A nanobody against signal peptidase I, mutation by mutation

The target was signal peptidase I from Acidobacteriota, possibly one domain of it: MAKAIKKAGWLETVFLLAGYLERYQIEGDSMTPTLQPGDEVVIDPRGMLNSGDIVVIRHPFKSDVVMVKRIEEIEEDGSLYLLSDNPEGSQDSRTFGAVPIKYLKGKVVAVI

The starting binder was a nanobody of 125 residues: EVQLVESGGGLVQPGGSLRLSCAASGFTKRPYIIAWFRQAPGKEREGVSGIRSDGSYTYYADSVKGRFTISSDNAKNTVYLQMNSLRPEDTAVYYCARTGLLLGPWGDPDLYSYWGKGTLVTVSS

Backbone model:
Amino acid sequence: MAKAIKKAGWLETVFLLAGYLERYQIEGDSMTPTLQPGDEVVIDPRGMLNSGDIVVIRHPFKSDVVMVKRIEEIEEDGSLYLLSDNPEGSQDSRTFGAVPIKYLKGKVVAVI
Amino acid sequence: EVQLVESGGGLVQPGGSLRLSCAASGFTKRPYIIAWFRQAPGKEREGVSGIRSDGSYTYYADSVKGRFTISSDNAKNTVYLQMNSLRPEDTAVYYCARTGLLLGPWGDPDLYSYWGKGTLVTVSS
């Protein structure tokens, strides 16, 4: 289920400079081994979401906490059922349930 | 598509009782919370009572504990709010809402994805 993430190319660089994509530095270990703390990724705040995508998403009830998780399933209302790739990682939807889409910051589209 | 339809609102005298119903439709395999919220004129929407779909938890605002009882009939996919000893300050539009979030402050409306249209409760002589 873990997909390899493509390396950022010239298109991502252009879109970053134009403000259509954003940089994000991974801070936790919830997505190991797929993403390591300190990895820098490119996120698309408006990208179409699919199961298997990795997203950067605000924690719904811990202020200023941002999570990185994998979409296991998109619920009928657009809420995201999120899992950590790291089996020893932080809590995910198995504990806190599906997260409303309004907390989404964007989907990971590339690694720098 | 998940839909929530409230019913049971109306006019009642202080000290009276009403039972609100929230009929839910739409399939889900996962646990969820159904909660009642209310909004009085000029006030913020506030959580009243909630129930987890697997029956494991019920929640009440302090202002309604001992007067209101939440329950569910899973065969009918319906949640009930029994409101006893009603007071004029209970006057509000009551909304049913649903969330897939299972932790956090159950009474925070920002955590809820589906909302009914509301049913008016008026407590007045």
């Amino acid at each position: 289920m873990a997909k390899a993430i493509k390396k950022a190319g010239w298109l991502e660089t252009v879109f970053l400079l134009a403000g259509y994509l954003e940089r994000y530095q991974i801070e936790g270990d919830s997505m190991t081994p797929t993403l390591q703390p300190g990895d820098e990724v490119v996120i698309d705040p408006r990208g179409m979401l699919n199961s298997g995508d990795i997203v950067v998403i605000r924690h719904p009830f811990k202020s200023d906490v941002v999570m990185v998780k994998r979409i296991e399933e998109i619920e009928e209302d657009g809420s995201l059922y999120l899992l950590s790739d790291n089996p020893e990682g932080s809590q995910d939807s198995r504990t806190f349930g599906a997260v409303p889409i309004k907390y989404l910051k964007g989907k990971v589209v590339a690694v720098i | 598509e998940v839909q929530l339809v409230e019913s049971g609102g109306g006019l009642v005298q202080p000290g009276g009782s009403l039972r609100l119903s929230c009929a839910a439709s739409g399939f889900t395999k996962r646990p969820y919370i159904i909660a009642w919220f209310r909004q009085a004129p000029g006030k913020e929407r506030e959580g009243v009572s909630g129930i987890r779909s697997d029956g494991s938890y019920t929640y009440y605002a302090d202002s309604v504990k001992g007067r209101f009882t939440i329950s569910s009939d899973n065969a009918k996919n319906t949640v009930y709010l029994q409101m006893n000893s009603l007071r004029p300050e209970d006057t509000a539009v009551y909304y049913c809402a649903r969330t897939g979030l299972l932790l956090g402050p159950w009474g925070d409306p920002d955590l809820y994805s589906y909302w009914g249209k509301g049913t008016l409760v008026t407590v007045s002589s």

Both the structures and the outcomes described here were computed, not measured, so everything said about binding is a prediction and not an experimental finding. Residues are numbered sequentially along each chain.

The modelled site on the target mixed greasy and charged surface. P60 and F61 sat in one loop, and G97, A98, V99 and P100 in another, just after the helix residues T95 and F96. Beside them lay an acidic patch: E73 and E75 on strands, E76 and D77 in a loop. K102 and Y103 followed on a helix. Most of the binder's contacts came from CDR3. There, L101 covered P60, A98, V99 and P100, L103 met F61, T95 and F96, and the backbones of G100 and L102 hydrogen-bonded to those of A98 and F96. In CDR1, R30 formed salt bridges with E73 and E75. Each design below changed one or two binder residues in the parent sequence, meaning the best design up to that point.

The first design carried G100V+L111K, both in CDR3. It ranked lower than the parent sequence. G100 had paired with A98 through the backbone, and L111 had rested on the target's P60. With both mutations in place, the model no longer settled on a dependable placement. A charged lysine is a poor substitute for leucine against a proline, which may have contributed, but the pair can't be separated. The parent sequence stayed the same.

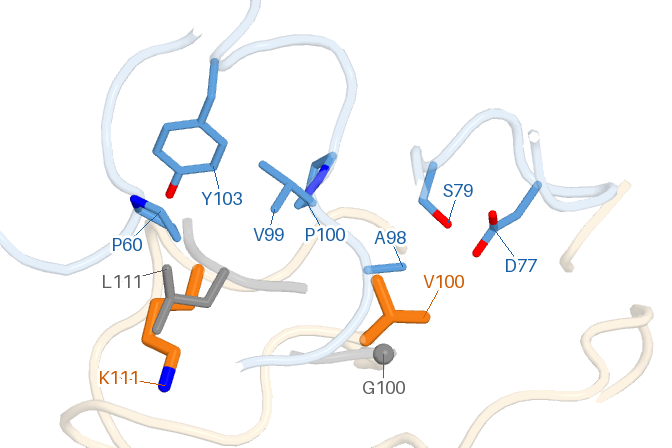
G100V+L111K, with the old side chains in gray, the new ones in orange and target residues including P60, A98 and Y103 in blue. In every panel, a dashed line is a polar contact in that particular model; the text goes by what most predictions agree on, which may be fewer bonds.

Next came L101V, in the middle of CDR3. It was predicted to bind worse. The leucine had touched P60, A98, V99 and P100 on the target, and with valine the model gave no trustworthy set of contacts. Valine is just as greasy but smaller, so it probably filled this broad nonpolar surface less well. L101 was kept.

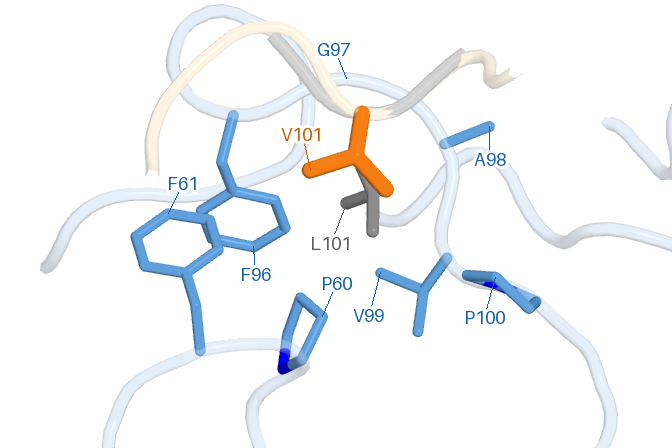
L101V, shown with target residues P60, F61, F96, G97, A98, V99 and P100.

R30K changed the CDR1 arginine facing the acidic patch, and the modelled interaction got weaker. R30 had bridged E73 and E75 and lain against Y81. Lysine keeps the positive charge, yet the predicted arrangement became uncertain. Charge alone was apparently not enough; arginine's larger head group, with more hydrogen-bonding capacity, may suit two neighbouring acids better. The arginine remained.

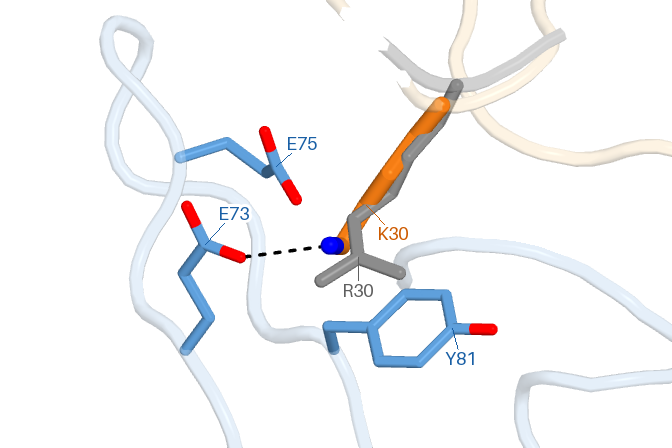
R30K, shown with target residues E73, E75 and Y81.

The design with L103V+S113K altered two separate points in CDR3, and it too ranked lower. L103 had covered F61, T95 and F96, while S113 had hydrogen-bonded to D77. Neither replacement was placed with confidence. Valine offers less nonpolar surface than leucine, but lysine near an aspartate might have been expected to help, so the cause stays open. Neither mutation was carried forward.

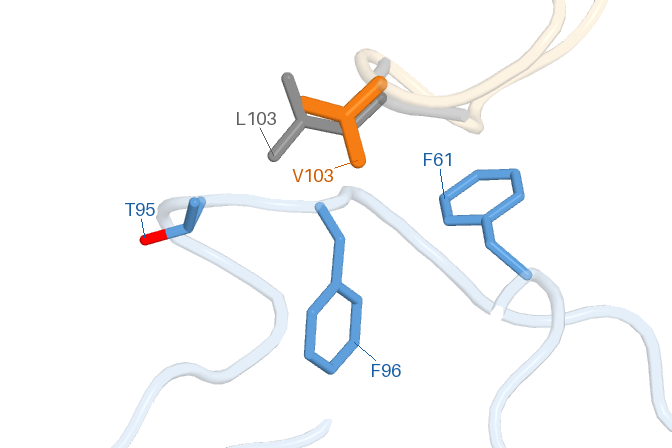
L103V, shown with target residues F61, T95 and F96.

G100L returned to the glycine beside A98, and this design was predicted to bind better than the parent sequence. The backbone hydrogen bond to A98 survived, and the new side chain reached E75 and A98. Elsewhere, R30 also came to rest on E75, while L101 gained F61 but let go of V99 and P100. The likely benefit was extra nonpolar contact where glycine had offered no side chain. G100L became part of the parent sequence.

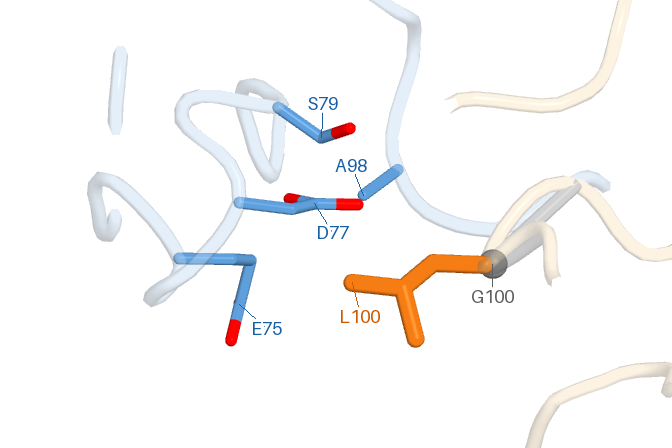
G100L, shown with target residues E75, D77, S79 and A98.

On that new parent, L100F+L103F put two aromatic rings into CDR3. The modelled interaction got weaker. F100 kept the backbone bond to A98 and added D77 to its contacts with E75 and A98, whereas F103 kept T95 and F96 but lost F61. The lost contact might matter more than the one gained, though the two mutations were not tested apart. Both leucines stayed.

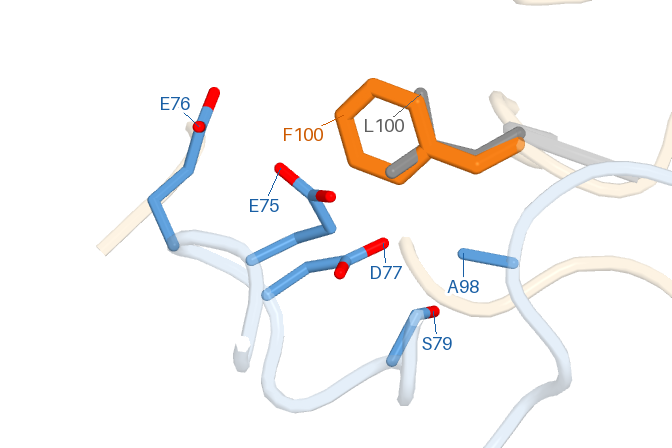
L100F, shown with target residues E75, E76, D77, S79 and A98.

S113F replaced a small polar residue near the end of CDR3, and the design ranked lower. In the parent, S113 had hydrogen-bonded to D77 and S79. Phenylalanine cannot make such bonds through its side chain, and it leaned on P100 instead. Neighbouring Y114 also lost its hydrogen bond to the backbone of D77. Trading polar contacts for a greasy one seems a poor exchange here. Serine was retained.

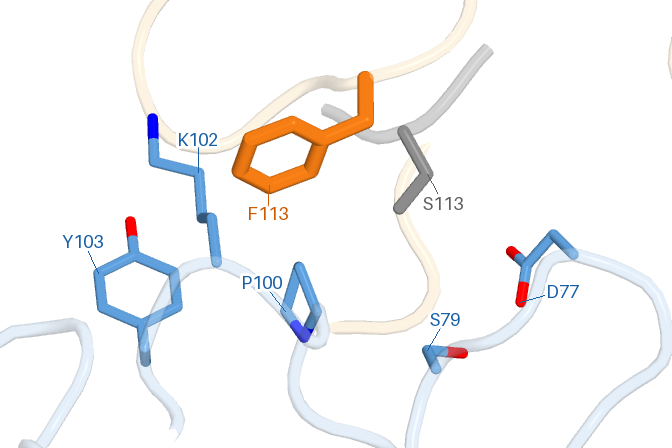
S113F, shown with target residues D77, S79, P100, K102 and Y103.

The pairing L100F+L101G was predicted to bind far worse. L100 had touched E75 and A98, and L101 had covered P60, F61 and F96. Now neither position had a reliable modelled contact. Glycine has no side chain to cover that nonpolar surface, which is a reasonable explanation for at least part of the fall, although the phenylalanine came along with it. The parent sequence was unchanged.

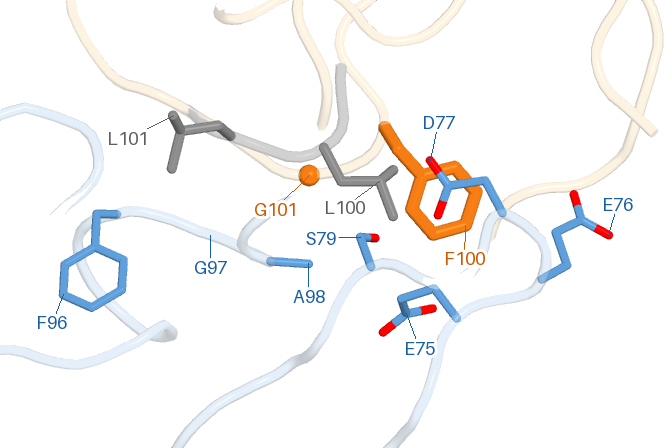
L100F+L101G, shown with target residues E75, E76, D77, S79, F96, G97 and A98.

G104K placed a long, charged side chain in the bend of CDR3 near F61, and the design ranked far lower. The glycine itself had made only marginal contact with F61, so little direct contact was at stake, yet the model lost its confident placement of the loop. Bulk may be the problem at this spot, but the contacts alone do not show why the drop was so large. G104 stayed.

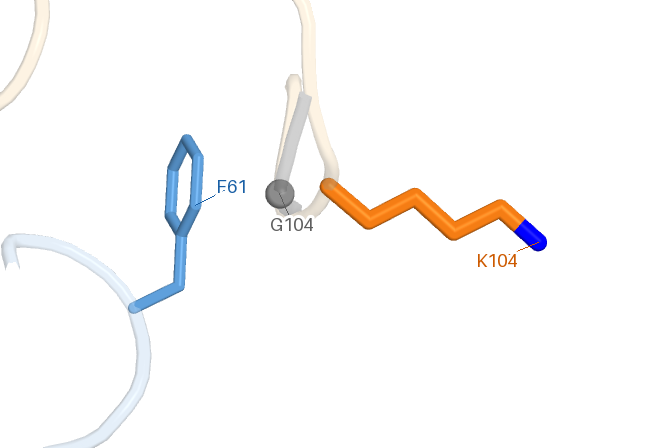
G104K, shown with target residue F61.

L100Y+L103I came next, and its modelled interaction was about as strong as the parent's. Y100 kept the backbone bond to A98, spread over E75, E76, D77 and A98, and hydrogen-bonded to E76. I103 held F61 and F96 but not T95. L101 also gained a backbone bond with A98. These extra contacts brought no clear predicted benefit, and the parent sequence was not replaced.

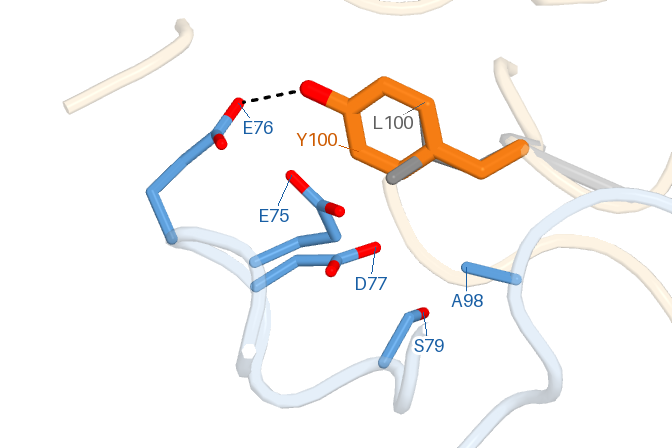
L100Y, shown alongside I103's design partner position and target residues E75, E76, D77, S79 and A98.

L100Y was then tried alone, and again the design ranked about level with the parent. The tyrosine made the same contacts as before, including the hydrogen bond to E76, while Y114 lost its bond to the backbone of D77. That loss may have offset the gain. The position evidently accepts an aromatic ring with a hydroxyl, without a predicted advantage over leucine. L100 was kept.

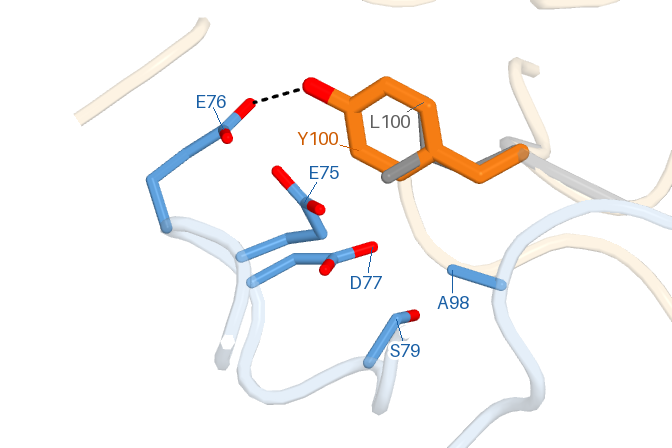
L100Y on its own, shown with target residues E75, E76, D77, S79 and A98.

L103E+W106F changed a contact residue and one with no steady contact to the target. The design was predicted to bind better. E103 still lay against F61 and F96, though not T95, and F106 remained without a steady contact. L101 shifted, regaining A98, V99 and P100 while giving up F61 and F96. An acid in place of leucine beside two aromatic residues is not an obvious improvement, and the contacts do not say which mutation helped. Both entered the parent sequence.

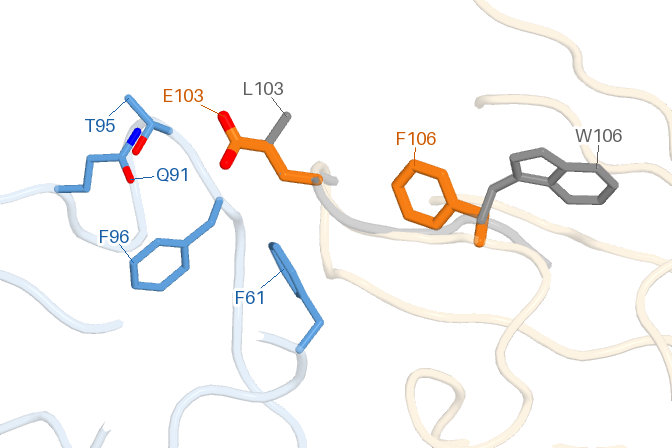
L103E+W106F, shown with target residues F61, Q91, T95 and F96.

With T28K+L100E, one mutation fell in CDR1 and the other in CDR3, and the design ranked far lower. K28 came only marginally close to E75. E100 kept its backbone bond and its contact with A98 but lost the one with E75, and R30 no longer rested on E75 either. Like charges repel, so a glutamate facing the target's acidic patch is a plausible culprit, though T28K was not tested separately. Neither change was kept.

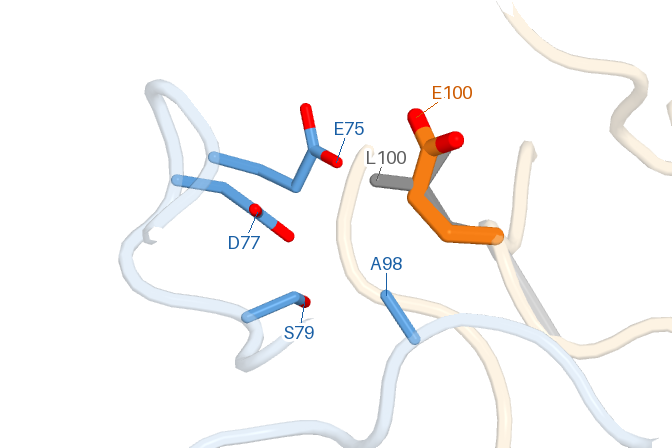
L100E, shown with target residues E75, D77, S79 and A98.

L102P altered the residue whose backbone paired with F96, and it was predicted to bind far worse. L102 had also touched F96 and G97. With proline there, the model could not place the residue dependably. Proline stiffens the chain and lacks a backbone N-H, which probably made this backbone-led contact hard to maintain. Leucine remained.

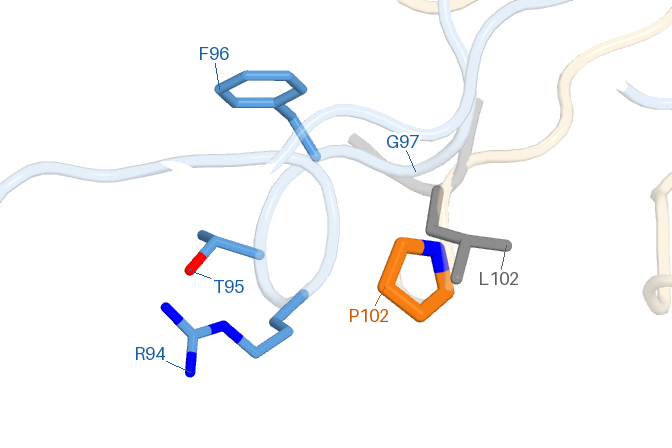
L102P, shown with target residues R94, T95, F96 and G97.

P105G removed the proline that lay against F61, and the modelled interaction got weaker. Glycine only grazed F61. Around it, L101 lost A98, D110 lost its backbone hydrogen bond to Y103, and L111 moved from P60 to Y103. Glycine is smaller and more flexible, which may have loosened this part of the loop. P105 was retained.

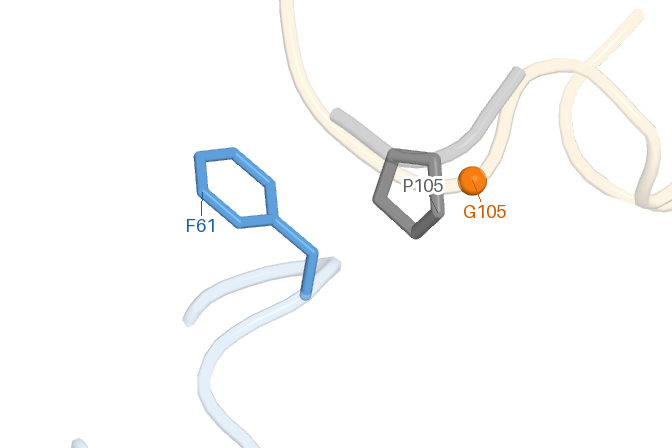
P105G, shown with target residue F61.

L102Q+L111I produced no clear change in rank. Q102 kept both the backbone bond to F96 and the contacts with F96 and G97. I111 touched P60, P100 and Y103 only lightly, where L111 had rested on P60. The polar glutamine seems to have been tolerated because the backbone contact did not depend on a greasy side chain. The parent sequence stood.

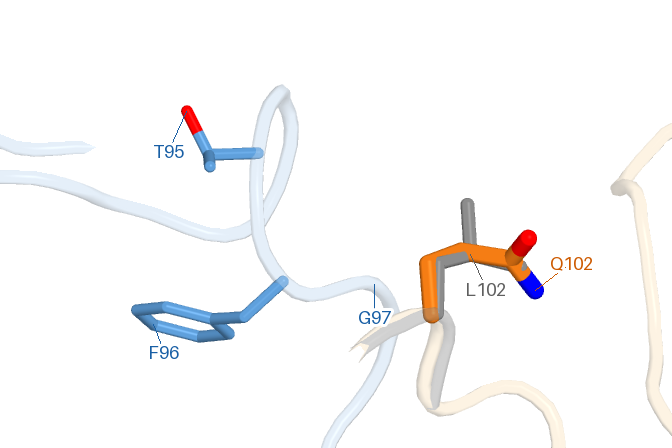
L102Q, shown with target residues T95, F96 and G97.

Y114V exchanged a large aromatic residue for a small nonpolar one at the end of CDR3, and the design ranked far higher. V114 still lay against D77, as Y114 had. L101 gained a backbone hydrogen bond with A98, and S113 gained contact with P100. The smaller side chain may have let the surrounding loop fit more closely, but these modest gains don't fully account for so large an improvement. Y114V joined the parent sequence.

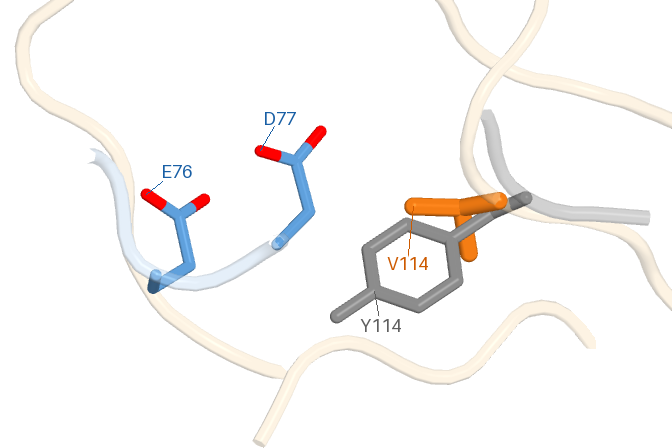
Y114V, shown with target residues E76 and D77.

L102V revisited the residue paired with F96, and the design was predicted to bind about as well as its parent. V102 kept the backbone bond and its contact with F96 but lost G97, while L101 picked up F96. As with glutamine, the backbone bond survived the change of side chain. L102 was left in place.

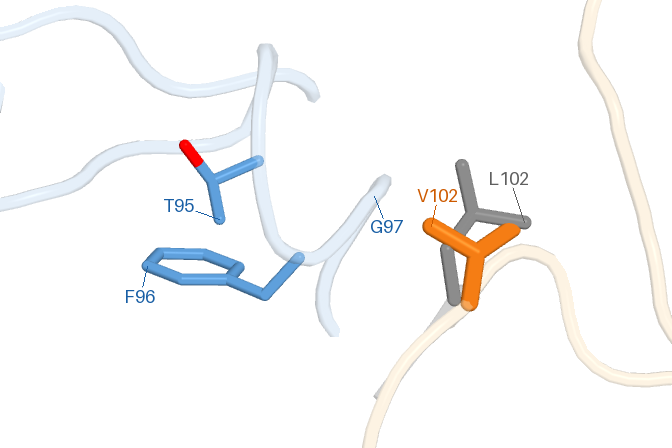
L102V, shown with target residues T95, F96 and G97.

The overall best was therefore the design carrying G100L+L103E+W106F+Y114V, which ranked far higher than the starting binder and had a confidently modelled interface: EVQLVESGGGLVQPGGSLRLSCAASGFTKRPYIIAWFRQAPGKEREGVSGIRSDGSYTYYADSVKGRFTISSDNAKNTVYLQMNSLRPEDTAVYYCARTLLLEGPFGDPDLYSVWGKGTLVTVSS

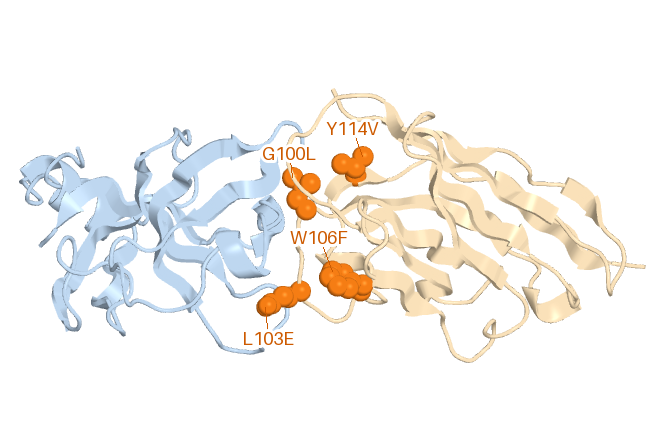
The whole complex, with the target in pale blue, the binder in pale orange and the side chains that differ from the start as orange spheres.

What does this target want from a binder? The predictions favor a CDR3 that combines nonpolar cover with backbone pairing. Position 101 needs a leucine-sized greasy side chain for P60, A98, V99 and P100: valine ranked lower, and glycine did far worse alongside a second mutation. Position 100 favors leucine, with tyrosine about equal; glutamate, tested with T28K, is best avoided near E75. Position 102 works mainly through its backbone bond to F96, so valine was tolerated, as was glutamine beside L111I, but proline was not.

Around F61, the predictions favor keeping P105 and leaving G104 small. Glutamate at 103 is promising, but it was only tested with W106F, so its own share is unknown. Facing the acidic patch, R30 is preferred to lysine, and in the best model K29 and R98 also formed salt bridges with target acids, though neither was varied. Near D77, a small polar serine at 113 and a compact valine at 114 are favored, while phenylalanine at 113 is not.